The target was a LytTR family DNA-binding domain-containing protein from Aquimarina, possibly represented here by just one of its domains. The site spanned strands, helices and loops, and combined aliphatic and aromatic side chains with several acidic ones and a few lysines.

Target sequence: MAYFYIDTGIVKAITLENKAYIIDKKLEDIEDELDPEVFNRVNRQFIIHKIAISTIKQYFNGKLIVNITPIAKERIVVSKAKATAFKKWVDL

Starting sequence of the 67-residue minibinder: SLTIMEILLIEFRKELKRLLKAAEKNRGKFSKKKIRRIKKGIKSDKRTIKRLKKKRKRREKAKKKSQ

The binder lay against the site with two helices. All structures and binding outcomes described here were computer predictions, with nothing measured. Each mutant was built on the running best, and its substitutions were carried forward only if it improved on that design.

The first mutant changed Lys34 to Arg and Arg37 to Leu, both in the binder's second helix. Lys34 had rested on target Ile51, while Arg37 had lain against target Lys50 and hydrogen-bonded to the backbone of Val90. Versus the starting design, this variant was predicted to be the stronger binder, and it became the running best. Arg34 added a hydrogen bond to the backbone of target Ile51, and Leu37 packed against both Lys50 and Ile51. Either the new bond or the extra nonpolar cover could have accounted for the gain.

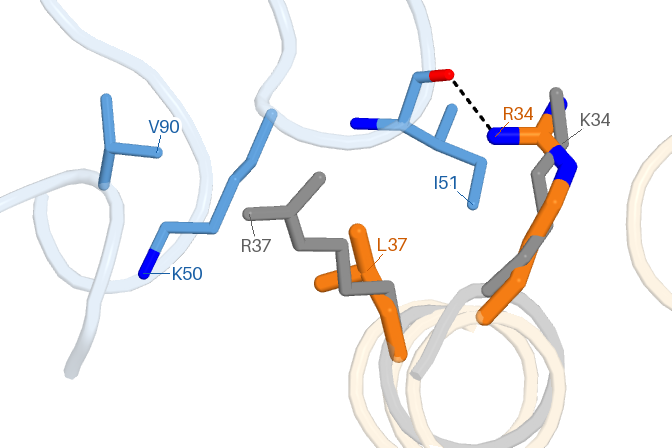
Arg37 to Leu and Lys34 to Arg near target Lys50, Ile51 and Val90, with old side chains gray, new ones orange and target residues blue. The close-ups each come from a single predicted structure, whose polar contacts are dashed; only those that persist from model to model count as bonds in the text.

Met5 to Trp, in the first helix, was paired with Arg47 to Gln, in the second. Met5 had nestled among target Phe4, Lys25, Ile30 and Leu34, and Arg47 had formed salt bridges with target Asp35 and Glu37. With these substitutions, the binder was expected to bind much less avidly. Trp5 kept the methionine's partners and added target Ile23 and Glu33, but Gln47 held nothing steadily. Losing two salt bridges was a plausible cause, although the bulky indole may have contributed.

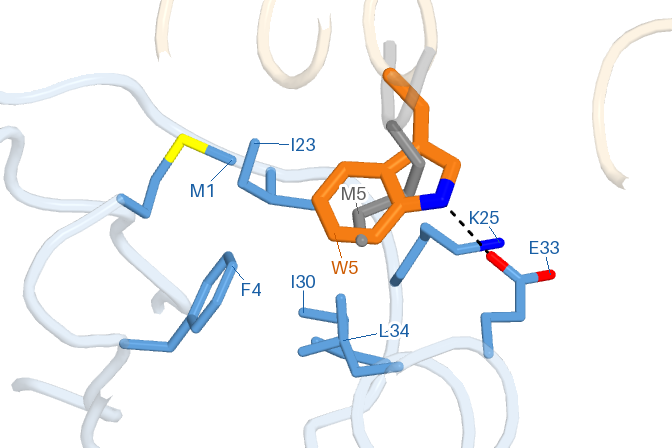
Met5 to Trp among target Phe4, Ile23, Lys25, Ile30, Glu33 and Leu34.

Another mutant carried Leu9 to Phe and Leu37 to Ile. Leu9 had only grazed target Leu34, and Leu37 had covered target Lys50 and Ile51. Relative to the running best, it was predicted to bind about the same, and it was not kept. Ile37 preserved both contacts. Phe9 settled on target Leu34 and Phe39, but binder Met5 lost three partners, so the ring may have merely redistributed the packing.

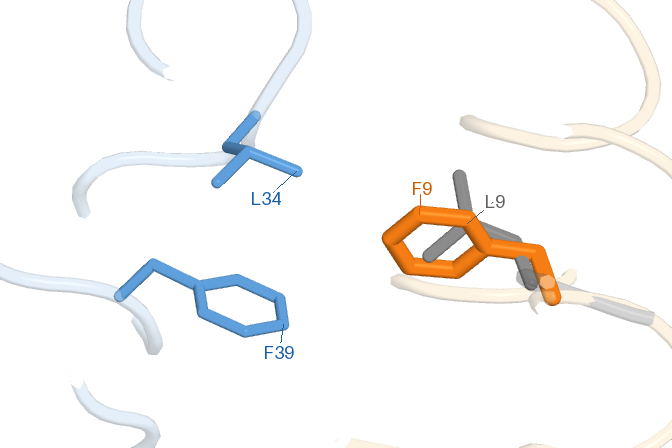
Leu9 to Phe beside target Leu34 and Phe39.

Phe12 to Tyr came with Arg34 to Ser. Phe12, in the first helix, had touched target Met1, Leu16, Phe39 and His49, while Arg34 had gripped target Ile51. If tested, this mutant was expected to come out far behind the running best. Tyr12 traded target Phe39 for Ala2, and Ser34 made no lasting contact. The hydroxyl may have suited the largely nonpolar patch poorly, and serine was probably too short to replace arginine.

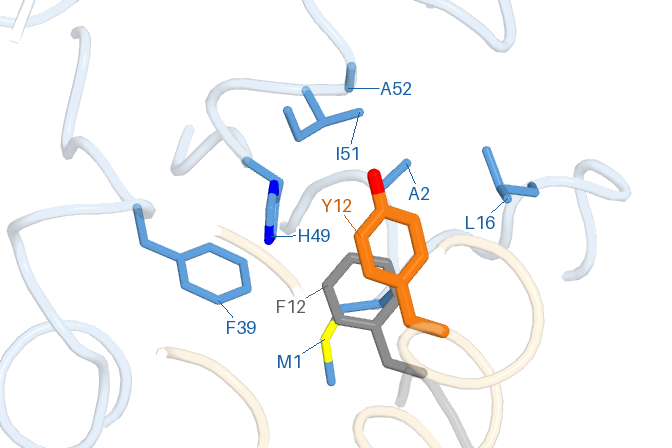
Phe12 to Tyr with target Met1, Ala2, Leu16, Phe39 and His49.

Phe12 to Gln was combined with Leu19 to Phe, Lys40 to Glu and Ser44 to Asn. Phe12 had occupied its patch, and Leu19 had brushed target Ile51. Lys40 had paired with target Glu37 and bonded to the Leu92 backbone, and Ser44 had hydrogen-bonded to target Asp35. Versus the running best, the variant was modelled as the weaker binder. Gln12 retained only target Met1, Glu40 disengaged, and Asn44 lost the hydrogen bond. Phe19 reached target Leu16, apparently too little to compensate.

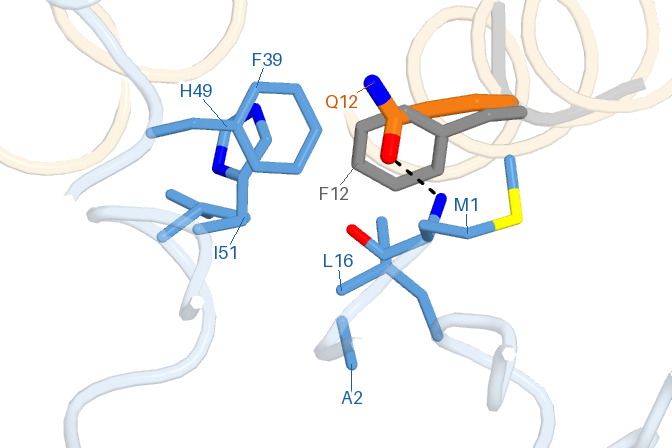
Phe12 to Gln near target Met1, Leu16, Phe39 and His49.

Asp45 to Glu and Lys55 to Arg preserved both charges. The original residues had made only glancing contact with target Phe39 and Glu33, respectively. With this pair, the binder was predicted to bind much as before, leaving the running best in place. The longer Glu45 hydrogen-bonded to target His49, while Arg55 skimmed target Asp32 and Glu33. The new bond may have done little more than repay the cost of displacing water.

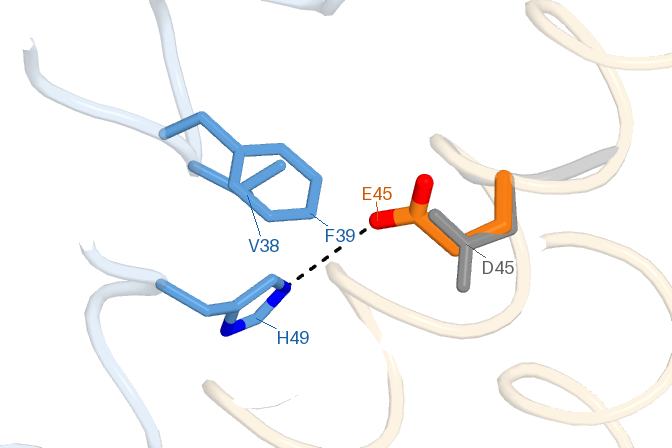
Asp45 to Glu beside target Val38, Phe39 and His49.

Ile4 to Glu and Glu15 to His both lay in the first helix. Ile4 had lightly touched target Ile23 and Lys25. Glu15 had hydrogen-bonded to target Thr15 and the backbone of Leu16 and Glu17, despite sitting near the like charge of Glu17. Relative to the running best, the mutant was computed to bind worse. His15 still lay against the loop but made none of those bonds, and Glu4 gained no firm partner. The missing bonds, or an acid beside target Ile23 and Asp24, could have been responsible.

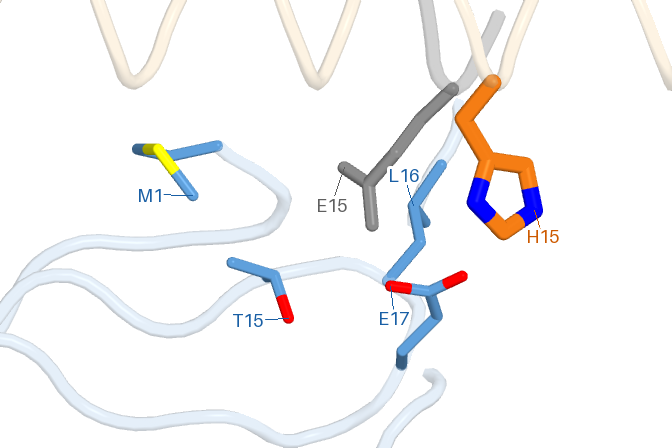
Glu15 to His against target Thr15, Leu16 and Glu17.

The next mutant joined Met5 to Ile, Phe12 to Ala, Glu15 to Asp and Arg51 to Ala. The first three had supplied much of the first helix's contact, and Arg51 had bonded to the backbone of target Glu33. In a test, it would be expected to fall far behind the running best. Ile5 kept only target Lys25 and Ile30, Ala12 only Met1, and Ala51 nothing steady. Asp15 lost the hydrogen bonds yet stayed near the negative charge of target Glu17. Reduced reach at all four positions was the likely explanation.

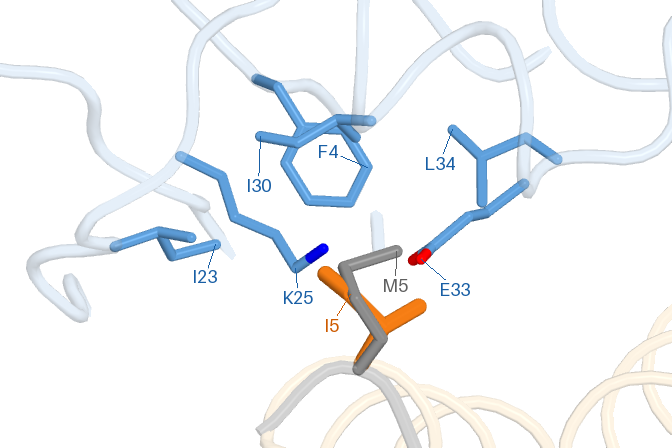
Met5 to Ile near target Phe4, Lys25, Ile30 and Leu34.

Glu15 to Ile and Arg51 to Trp replaced two residues that had bonded to the target backbone, at Leu16 and Glu17 and at Glu33, respectively. Versus the running best, this variant was the weaker binder in the prediction. Ile15 leaned on target Leu16 and Trp51 on target Glu33, without hydrogen bonds, and binder Met5 lost several contacts. Packing alone seemed a poor exchange at these polar spots.

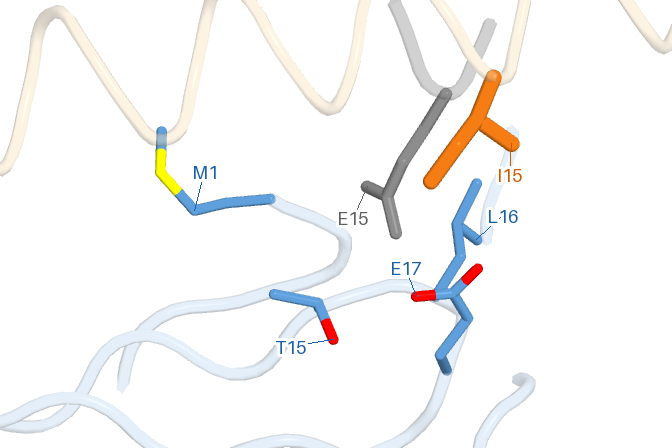
Glu15 to Ile beside target Thr15, Leu16 and Glu17.

Leu8 to Trp accompanied Arg34 to Ile. Leu8 had fitted against target Met1, Tyr21 and Ile23 from the first helix, and Arg34 had bonded to target Ile51. With both substitutions, the binder was expected to bind less avidly. Trp8 spread onto target Phe4, Ala13, Leu34 and Phe39, while binder Met5 lost Phe4 and Leu34. The indole thus appeared to displace a neighbor, and Ile34 gave up the backbone bond.

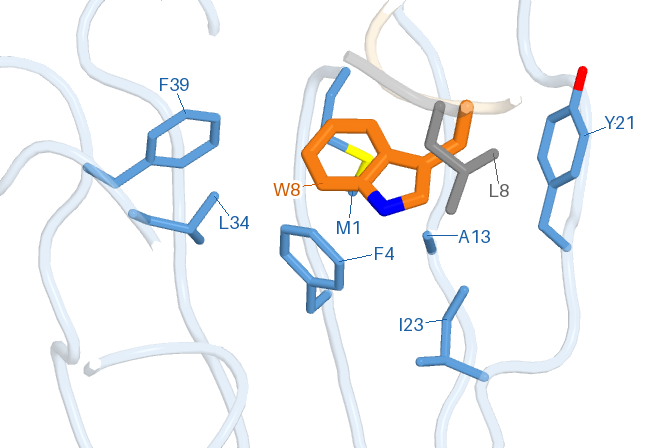
Leu8 to Trp among target Met1, Phe4, Ala13, Tyr21, Leu34 and Phe39.

Leu8 to Phe was tried with Glu15 to Asn, Lys33 to Glu and Leu52 to Phe. Leu8 and Glu15 had held the target around Tyr21 and Thr15, Lys33 had formed a salt bridge with target Asp91, and Leu52 had rested on target Glu33. Relative to the running best, the mutant was predicted to bind far worse. Phe8 shifted toward the target strand bearing Ala13 and Thr15, Asn15 lost the hydrogen bonds, and Phe52 kept the leucine's contact. Charge reversal at binder position 33 removed the salt bridge, one of several possible causes.

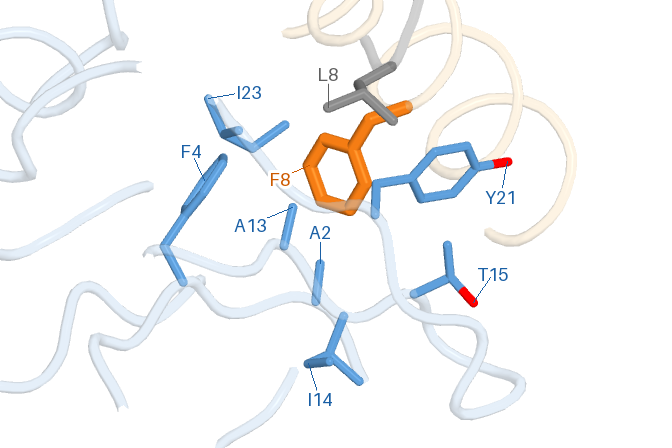
Leu8 to Phe with target Phe4, Ala13, Ile14, Thr15 and Tyr21.

Glu15 to Arg and Ser44 to Ala altered residues that had hydrogen-bonded to target Thr15 and Asp35, respectively. If tested, this mutant was expected to come out about level with the running best, and it was set aside. Arg15 formed a salt bridge with target Glu17, which may have offset the lost hydrogen bonds. Ala44 still sat against target Asp35 and Val38, suggesting that the serine hydroxyl was dispensable.

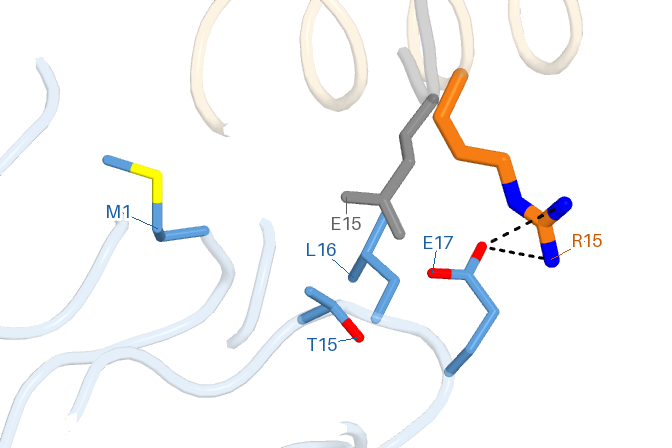
Glu15 to Arg beside target Thr15, Leu16 and Glu17.

Lys33 to Gly was paired with Leu52 to Arg. Lys33 had bridged to target Asp91, and Leu52 had lain on target Glu33. Versus the running best, the variant was modelled as much the weaker binder. Arg52 gained a salt bridge with target Glu33, but Gly33 lost the one with Asp91. The two bridges may have been unequal in value, or glycine may have loosened the helix.

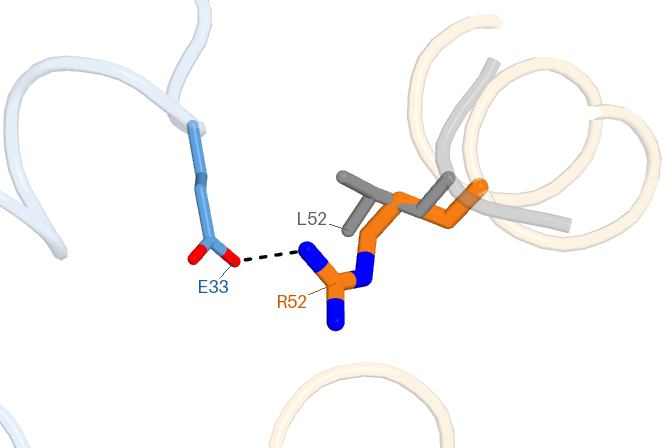
Leu52 to Arg beside target Glu33.

Leu8 to His and Ile38 to Lys affected one helix each. Leu8 had packed against target Met1, Tyr21 and Ile23, and Ile38 against target Ile51. With these substitutions, the binder was predicted to bind far less avidly. No reliable bound arrangement emerged, so contacts could not explain the result. Burying polar groups against two nonpolar patches would plausibly have been costly.

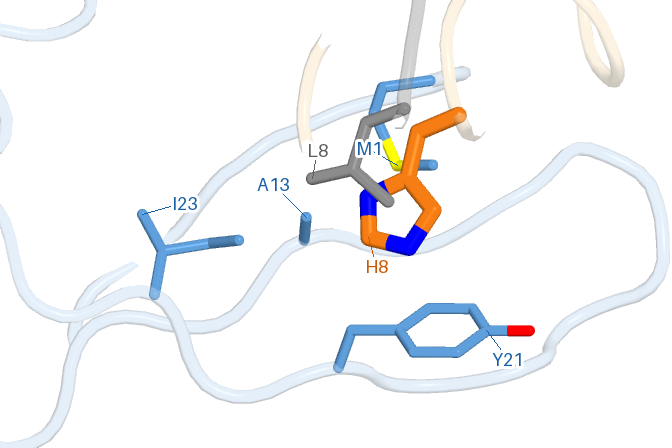
Leu8 to His near target Met1, Ala13, Tyr21 and Ile23.

Leu9 to Glu came with Phe12 to Ile. Leu9 had sat at the edge of target Leu34, and Phe12 had spanned target Met1, Leu16, Phe39 and His49. Relative to the running best, the mutant was computed to bind far worse. Ile12 kept only Met1 and Leu16, and binder Glu15 lost hydrogen bonds. Isoleucine's early branch may have limited its reach, while Glu9 placed a charge near the nonpolar target Leu34 and Phe39.

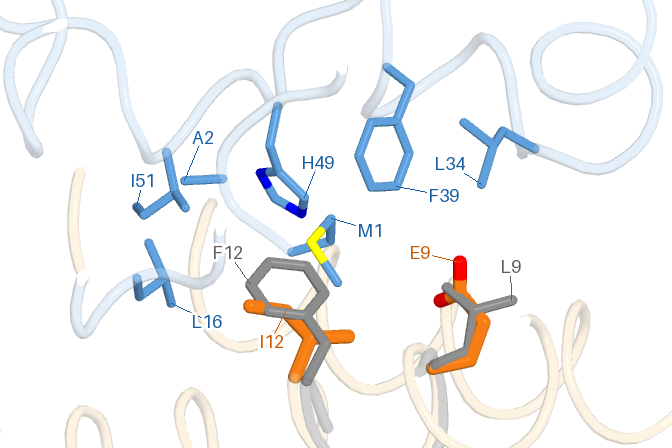
Phe12 to Ile and Leu9 to Glu with target Met1, Leu16, Leu34, Phe39 and His49.

Met5 to Ala and Leu8 to Pro were combined with Arg18 to Gln and Lys40 to His. Met5 and Leu8 had covered the target around Phe4 and Tyr21, while Arg18 and Lys40 had formed salt bridges with target Glu17 and Glu37. In a test, this mutant would be expected to trail the running best by far. Ala5 scarcely reached the target, and both bridges disappeared, although His40 hydrogen-bonded to Glu37. Pro8 still made contact but, lacking an amide hydrogen, may have disturbed the helix.

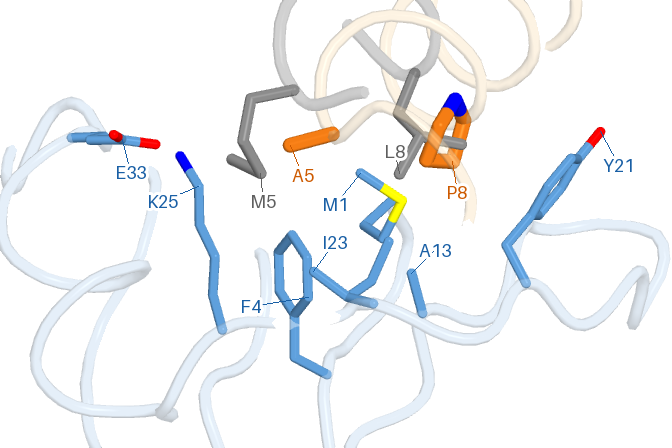
Leu8 to Pro and Met5 to Ala near target Met1, Phe4, Ala13, Tyr21 and Ile23.

Glu11 to Ile and Phe12 to Leu were made with Lys40 to Ile and Gly41 to Ser. Glu11 had lacked a steady partner, and Phe12 had filled the patch by target Phe39. Lys40 had paired with target Glu37 while close to the like charge of Lys50, and Gly41 had grazed target Val38 and His49. Versus the running best, this variant was predicted to be the stronger binder, and all four substitutions were kept.

Ile11 packed against target Tyr21, and Leu12 retained target Met1, Leu16 and Phe39. Ile40 shed both the salt bridge and the repulsion, and like Ser41 it made only light contact. Binder Lys55 gained a salt bridge with target Glu33. Broader nonpolar cover was a likely reason, though no substitution could be credited alone.

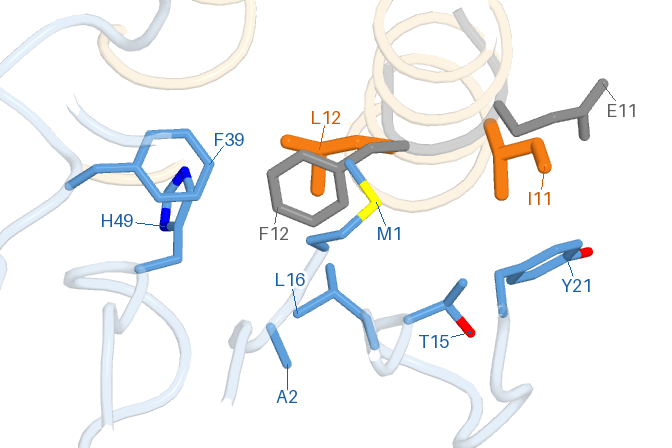
Phe12 to Leu and Glu11 to Ile with target Met1, Leu16, Tyr21 and Phe39.

This mutant was the best overall, with a confidently modelled interface and better predicted binding than the start. It carried Glu11 to Ile, Phe12 to Leu, Lys34 to Arg, Arg37 to Leu, Lys40 to Ile and Gly41 to Ser.

Final sequence: SLTIMEILLIILRKELKRLLKAAEKNRGKFSKKRIRLIKISIKSDKRTIKRLKKKRKRREKAKKKSQ

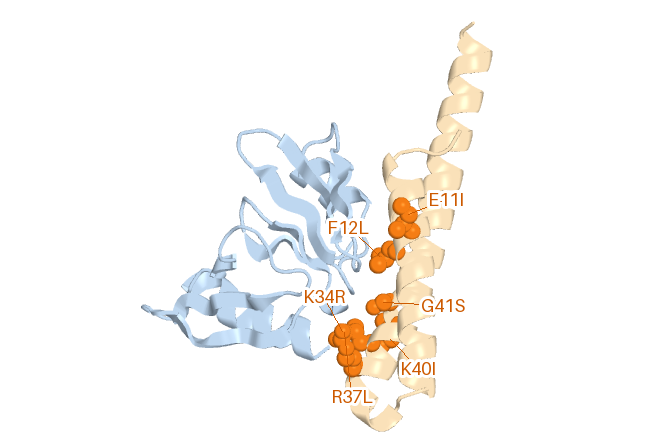
The whole final complex, with the target pale blue, the binder pale orange and side chains that differ from the start as orange spheres.

The predictions favored a first helix with nonpolar side chains of moderate size: Met5 against target Phe4 and Ile30, Leu8 and Ile11 at target Tyr21, and Leu12 reaching target Phe39. Binder position 15 did best with a long, charged residue, either Glu bonding to the target loop or Arg pairing with its Glu17. On the second helix, they favored Arg34 and aliphatic residues at 37 and 38 around target Ile51, with Lys33, Arg47 and Arg51 engaging target Asp91, Asp35, Glu37 and Glu33.

Because substitutions always came in groups, the warnings were inferences. The predictions disfavored mutants with aromatic residues or proline at binder position 8, polar or small residues at 12, or a charge at 9 or 38. They also disfavored those that removed a basic side chain from position 33, 34, 47 or 51, even when new contacts appeared elsewhere.